# Substitutions in an antibody Fv modelled against a Rhodanobacter DUF2188 protein

The target was a DUF2188 domain-containing protein from an unclassified Rhodanobacter, possibly one domain of it: MSVVFTIKEESNGLWGVYRDCELLIKQLTAAAAIKDGRELARLIHGQSGEAVTVALETPYSSILLARYAKPAPMLKLVAA

The starting binder was an antibody Fv: VH: QVQLQESGPGLVAPSQSLSITCTVSGFSLTSYDINWVRQPPGKGLEWLGMILVRRITLYNSALKSRLSISKDNSKSQVFLKMNSLHTDDTARYYCARYEDYGLGYWGQGTTLTVSS VL: DIVLTQSPASLSASVGETVTITCRASGNIGNALAWYQQKQGKSPQLLVYYASNLADGVPSRFSGSGSGTQYSLKINSLQPEDFGSYYCQHSYNFTFTFGGGTKLEIK

Computed backbone of the complex, before any changes:
Amino acid sequence: MSVVFTIKEESNGLWGVYRDCELLIKQLTAAAAIKDGRELARLIHGQSGEAVTVALETPYSSILLARYAKPAPMLKLVAA
Amino acid sequence: QVQLQESGPGLVAPSQSLSITCTVSGFSLTSYDINWVRQPPGKGLEWLGMILVRRITLYNSALKSRLSISKDNSKSQVFLKMNSLHTDDTARYYCARYEDYGLGYWGQGTTLTVSS
Amino acid sequence: DIVLTQSPASLSASVGETVTITCRASGNIGNALAWYQQKQGKSPQLLVYYASNLADGVPSRFSGSGSGTQYSLKINSLQPEDFGSYYCQHSYNFTFTFGGGTKLEIK
């Protein structure tokens, strides 16, 4: 399952984080939206191992910011 | 060595508020997400929510209106707050470290009893 | 929210037998499924992630399988230390959901 997070400016000059057209976080600065979008993408990628893409959407283009495609690290057991 | 330890009030009256602290050691809260899970006596596990490294919080939708998770990175502490307690909130409460694909390190849990 | 239905709710088996526990999701979860073991009086421990990957230190007699909405945990050659409760868990739409659990009792 491929997942796309979109960082997009709202009509009020603040930014939002979307997943598949669903607004998840709103009223952010651009920098905060990029950082929070990458954080959520990391979480989703870690849960399934599926590829996750973060894109900046402007009126003119869609710009790739990050892609998470590596398998998550293996769980380490506590040493006795 | 990674450790998580929950501490809370033990006994609380209905309608009051709960505050439980998860104290972590062996790792930094700036690097790992922390989850809260509870287990009523004789019943199964119920996920409550999590706090991400950047303090984004996610909650069980059925409990969201009553829950608040926060943390203090410098004290290595994560806090679970729950308002408007019912007797149904009686459970063992765990904190657990998220390993990017599962909950690999758990505290021993702390029991909360909600009783008048 | 996606609901996980585990079956059976309880199970008795003898040492050396093979048992299978199932977890059915109410919607496709894309292999974002984990299994946990909880022994009596202890905290849960992760057994399987991504539906089929064994966590470090988990004996090879455990195996996970499935995709989409149907998942299974299989325990070959059951040992006395395997008794306890088993839970499946998924993540979808930023929630984690546990199944209702399966209690495994050794005869």

The site centred on a target helix running from charged Asp36, Glu39 and Arg42 through hydrophobic Leu43 to Gln47, flanked by strand residues including Phe5 and Leu24. Binder residues are labelled HC (heavy chain) or LC (light chain) and numbered sequentially along each chain; unlabelled residues are the target's. All structures and outcomes were computed, and none was measured. Each design was compared with the best so far, called the template.

## 1. HC Asp100 and LC Tyr49

With serine in place of HC Asp100 and arginine in place of LC Tyr49, the binder was predicted to underperform the template. No reliable binding arrangement emerged. The aspartate had formed a salt bridge with Arg42, whereas the tyrosine had no consistent contact. Losing that charge pair was a plausible cause, though not an isolated one.

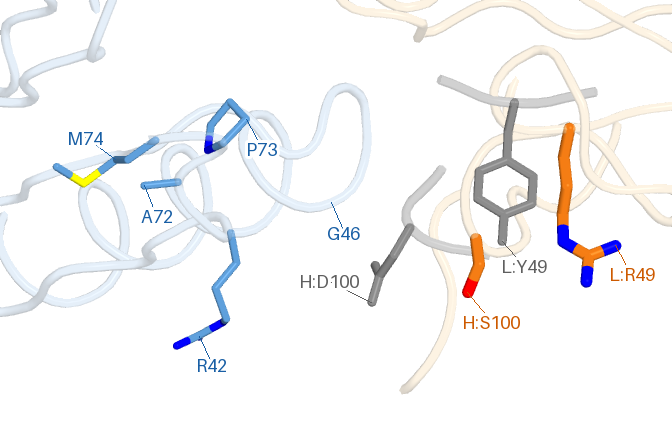
Serine at HC 100 and arginine at LC 49 with target Arg42, Gly46 and Pro73, showing old side chains in gray, new in orange and target residues in blue. Throughout, dashed lines are the polar contacts of just the one model drawn; the text goes by what most predictions agree on, which may be fewer bonds.

## 2. HC Ile56 and LC Ile29

Glycine in place of HC Ile56, with proline in place of LC Ile29, was expected to weaken the complex greatly. The binder's position became uncertain. HC Ile56 had rested against Ile25, Asp36, Glu39 and Leu40, a surface glycine could not cover. Proline might also have distorted CDR-L1.

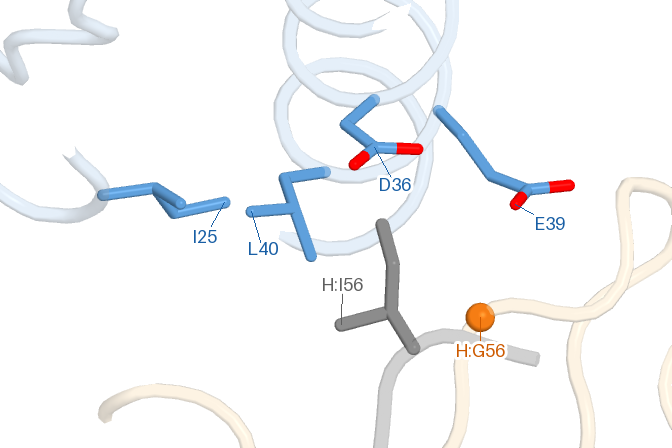
Glycine at HC 56 with target Ile25, Asp36, Glu39 and Leu40.

## 3. LC Gly30 and LC Asn31

When the binder carried serine in place of both LC Gly30 and LC Asn31, its predicted affinity held about steady. LC Ser30 grazed Ser48, as the glycine had, and also Glu50, while LC 31 remained without a lasting contact. This periphery apparently tolerated small polar side chains.

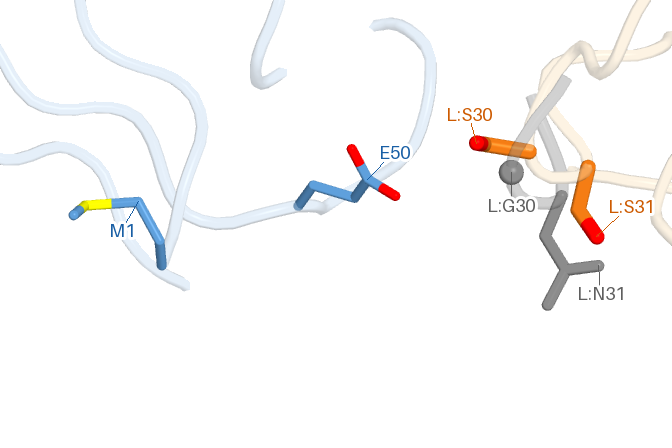
Serines at LC 30 and 31 with target Met1 and Glu50.

## 4. HC Arg54 and LC Asp56

The variant with glycine in place of HC Arg54 and glutamate in place of LC Asp56 was modelled as an about equally effective binder. Glycine kept the backbone hydrogen bond to Glu39 but gave up the salt bridge to Asp36 and the potentially repulsive approach to Lys35. Neighbouring HC Arg55 took over the bridge, probably compensating. Neither acid at LC 56 engaged the target.

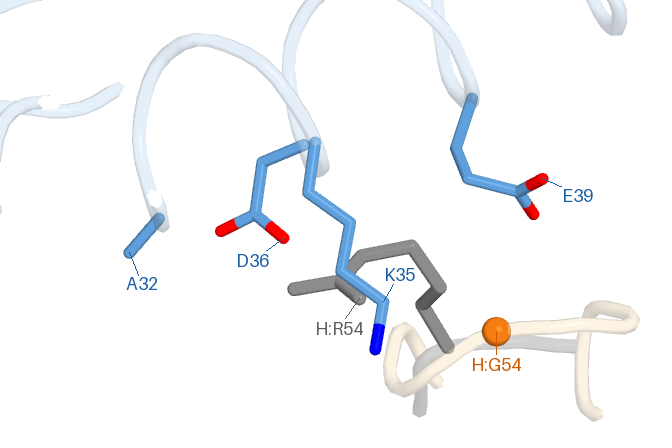
Glycine at HC 54 with target Lys35, Asp36 and Glu39.

## 5. LC Asn31 and LC Tyr92

With aspartate in place of LC Asn31 and glutamine in place of LC Tyr92, the binder was predicted to outperform the template, and replaced it. Neither old residue had held a steady contact, and of the new ones only glutamine brushed Gln47. However, LC Phe94 and LC Thr95 gained backbone hydrogen bonds to Gln47. Better seating of CDR-L3 may have outweighed some lost packing elsewhere.

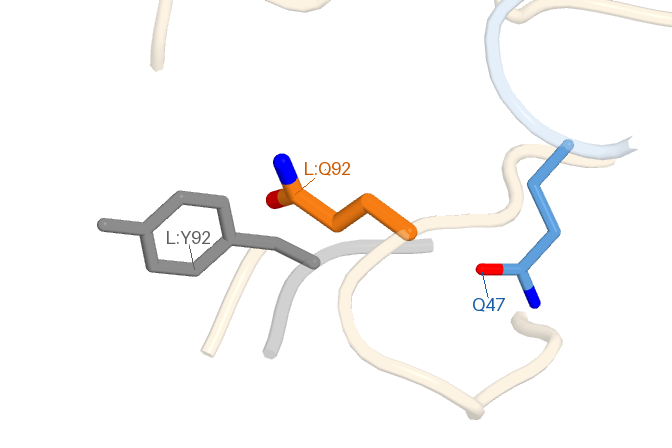
Glutamine at LC 92 with target Gln47.

## 6. LC Ser91 and LC Gln92

Leucine in place of both LC Ser91 and LC Gln92 was expected to weaken the complex substantially. Both positions still met Gln47 much as before, so the contacts did not explain the loss. Bulky hydrophobic side chains may have suited this polar neighbour poorly.

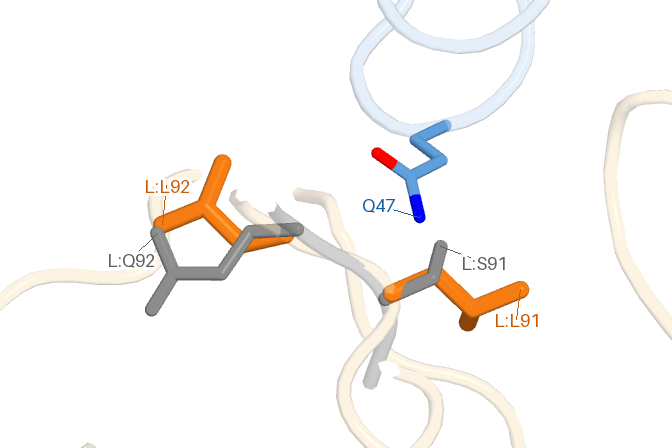
Leucines at LC 91 and 92 with target Gln47.

## 7. HC Val53 and LC Ala32

Given proline in place of HC Val53 and glycine in place of LC Ala32, the binder rose in predicted affinity and became the template. Proline, which lacks an amide hydrogen, exchanged valine's backbone hydrogen bond to Glu39 for packing against it. Glycine retained only a faint contact with Gln47. HC Tyr98 gained a hydrogen bond to the Gly46 backbone, and HC Asp33 no longer sat close to the like-charged Glu39. Either substitution could have produced the benefit.

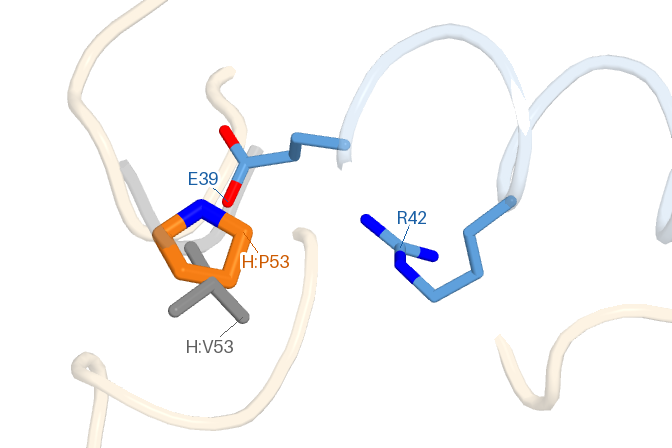
Proline at HC 53 with target Glu39 and Arg42.

## 8. HC Arg54 and LC Phe94

The variant with alanine in place of HC Arg54 and isoleucine in place of LC Phe94 was a far weaker binder in the prediction. It found no dependable orientation. The phenylalanine had occupied a hydrophobic patch formed by Phe5, Leu24, Leu40, Leu43 and Ile44. Since design 4 had tolerated losing the arginine, poorer filling of this patch seemed the likelier cause.

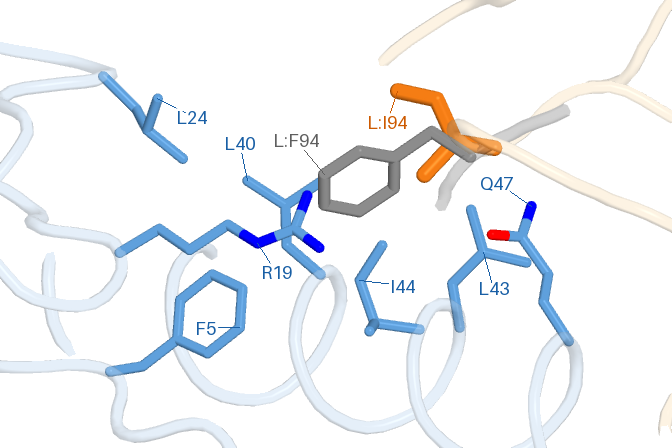
Isoleucine at LC 94 with target Phe5, Leu24, Leu40, Leu43 and Ile44.

## 9. HC Arg54 and LC Tyr50

With lysine in place of HC Arg54 and asparagine in place of LC Tyr50, the binder was predicted to fall far short of the template. Its placement was unresolved. The tyrosine had lain against Gly46, Gly49 and Lys70 and hydrogen-bonded to the Gly46 backbone. Asparagine probably lacked the necessary reach and flat surface, although lysine could have contributed.

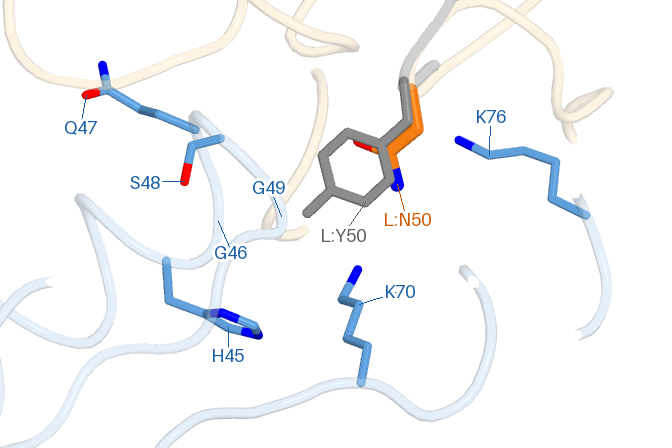
Asparagine at LC 50, laid onto the earlier design's pose, with target Gly46, Gly49 and Lys70.

## 10. HC Arg54 and LC Ser91

Lysine in place of HC Arg54, with threonine in place of LC Ser91, was expected to weaken the complex severely. No trustworthy arrangement resulted. The serine had hydrogen-bonded to the Gln47 backbone, where threonine's extra methyl group may have been crowded. Lysine preserved arginine's charge, but its presence in two much poorer designs left it suspect too.

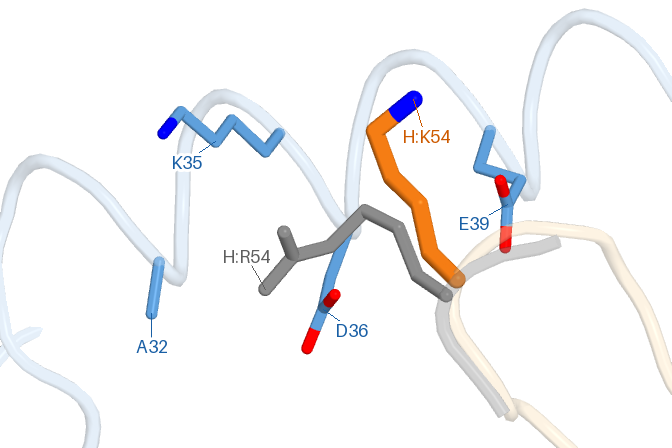
Lysine at HC 54, laid onto the earlier design's pose, with target Lys35, Asp36 and Glu39.

## 11. HC Tyr98 and LC Ser91

Once the binder carried phenylalanine in place of HC Tyr98 and glycine in place of LC Ser91, its predicted affinity rose, making it the template. Both substitutions removed hydroxyl groups, and the hydrogen bonds from these positions to the target backbone disappeared. Phenylalanine lay against Leu43 and Gly46, while glycine only skimmed Gln47 and Ser48. New hydrogen bonds joined LC Tyr50 to the His45 backbone and the LC Gln92 backbone to Gln47, and LC Phe96 reached Leu43. Together, the smaller residues seemingly allowed a closer fit.

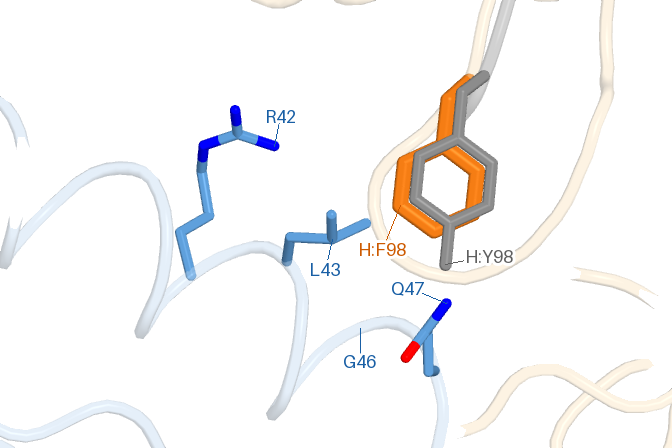
Phenylalanine at HC 98 with target Leu43, Gly46 and Gln47.

## 12. HC Glu99 and LC Phe94

The variant with lysine in place of HC Glu99 and leucine in place of LC Phe94 was computed to be a much weaker binder. Leucine kept Phe5, Leu40 and Ile44 but lost Leu24, Leu43 and the backbone bond to Gln47, again suggesting an underfilled patch. HC 99 made no steady contact either way, but adjacent HC Asp100 lost its bridge to Arg42, so the charge reversal may also have mattered.

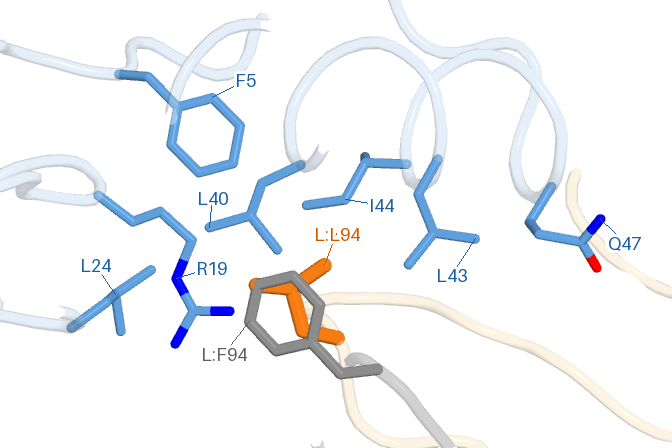
Leucine at LC 94 with target Phe5, Leu24, Leu40, Leu43 and Ile44.

## 13. LC Gly91 and LC Phe96

With threonine in place of LC Gly91 and methionine in place of LC Phe96, the binder was predicted to underperform the template by a wide margin. Threonine pressed against Gln47, while methionine lost the ring's contacts with Leu43 and Gln47. The bridge from HC Asp100 to Arg42 also vanished, suggesting a shift across the interface.

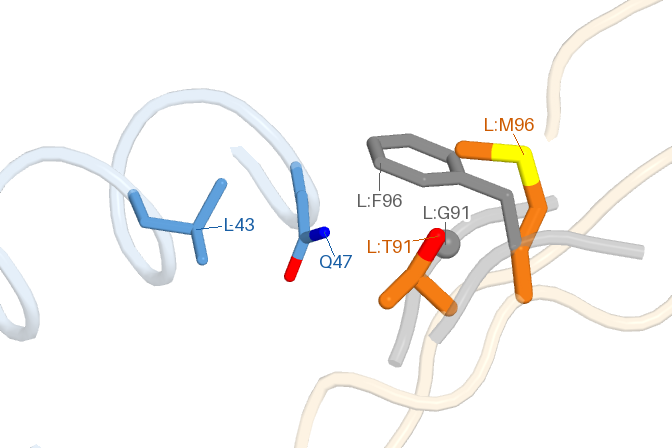
Threonine at LC 91 and methionine at LC 96 with target Leu43 and Gln47.

## 14. LC Phe94 and LC Thr95

Arginine in place of LC Phe94, with isoleucine in place of LC Thr95, was expected to destabilise the complex greatly. The binder could not be placed reliably. Both original residues had bonded to Gln47 through their backbones, and arginine presumably brought a costly charge to the hydrophobic patch.

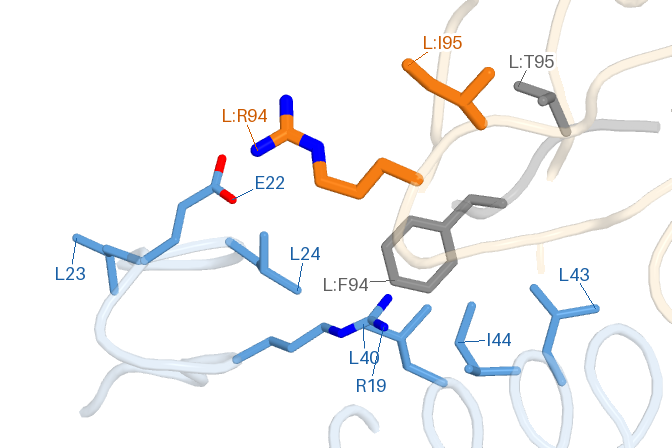
Arginine at LC 94 and isoleucine at LC 95 with target Arg19, Leu24, Leu40, Leu43 and Ile44.

## 15. HC Asp100 and LC Gly91

When the binder carried glutamate in place of HC Asp100 and tyrosine in place of LC Gly91, its predicted affinity fell steeply. Despite keeping the charge, glutamate lost Arg42 and merely brushed Gly46 and Gln47. Tyrosine lay against Gln47, while LC Tyr50 lost His45 and Lys70, and a template salt bridge between LC Asp31 and Lys70 broke. Added bulk may have displaced the binder.

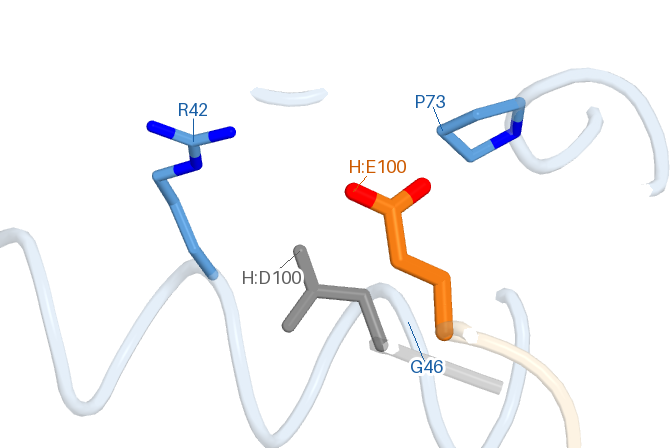
Glutamate at HC 100 with target Arg42 and Gly46.

## 16. HC Phe98 and LC Gly91

The variant with valine in place of HC Phe98 and serine in place of LC Gly91 was modelled as a far weaker binder. Valine no longer reached Leu43 or Gly46, and the bridges from HC Asp100 to Arg42 and LC Asp31 to Lys70 were lost. Because earlier templates had accommodated the serine, losing the aromatic ring seemed the larger cause.

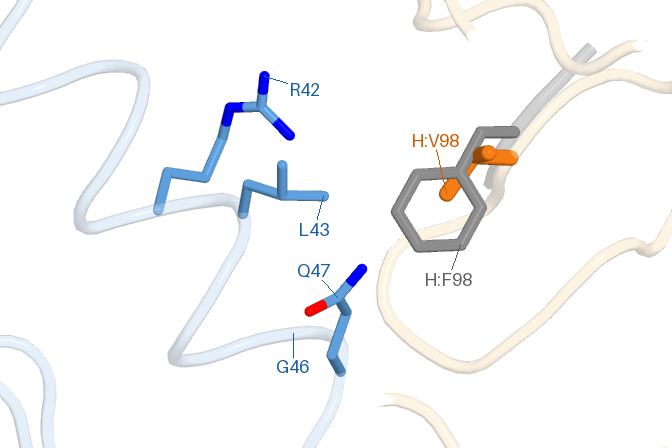
Valine at HC 98 with target Leu43 and Gly46.

## What the predictions favored

Design 11 was the best overall, with a confidently modelled interface and predicted binding far better than the start. It carried HC Pro53 and Phe98, and LC Asp31, Gly32, Gly91 and Gln92.

Its sequence was: VH: QVQLQESGPGLVAPSQSLSITCTVSGFSLTSYDINWVRQPPGKGLEWLGMILPRRITLYNSALKSRLSISKDNSKSQVFLKMNSLHTDDTARYYCARFEDYGLGYWGQGTTLTVSS VL: DIVLTQSPASLSASVGETVTITCRASGNIGDGLAWYQQKQGKSPQLLVYYASNLADGVPSRFSGSGSGTQYSLKINSLQPEDFGSYYCQHGQNFTFTFGGGTKLEIK

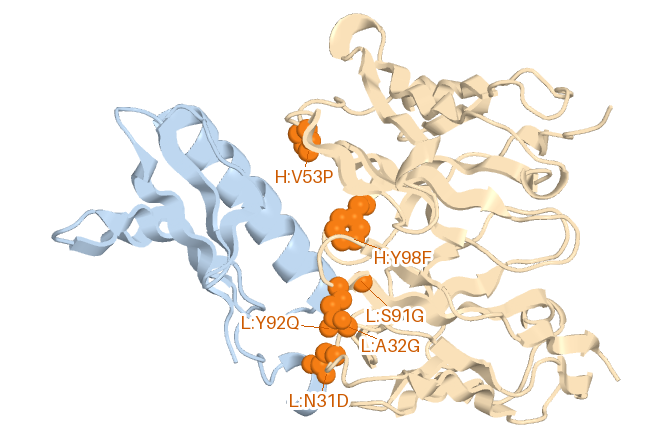
The final complex, with the target pale blue, the binder pale orange and side chains differing from the start as orange spheres.

Because substitutions came in pairs, individual preferences remained inferences. The predictions favored aromatic rings at the centre: LC Phe94 in the hydrophobic patch, HC Phe98 and LC Phe96 against Leu43, and LC Tyr50 along the end of the helix. They favored a CDR-L3 backbone free to hydrogen-bond with Gln47, with glycine or at most serine at LC 91. Around this core, they favored HC Asp33 and HC Asp100 facing Arg42, LC Asp31 facing Lys70, an arginine within reach of Asp36, HC Pro53 beside Glu39 and hydrophobic HC Ile56 over Leu40. They argued against replacing the central rings with non-aromatic side chains, putting charge in the hydrophobic patch, enlarging LC 91 beyond serine, or exchanging HC Asp100, even for glutamate.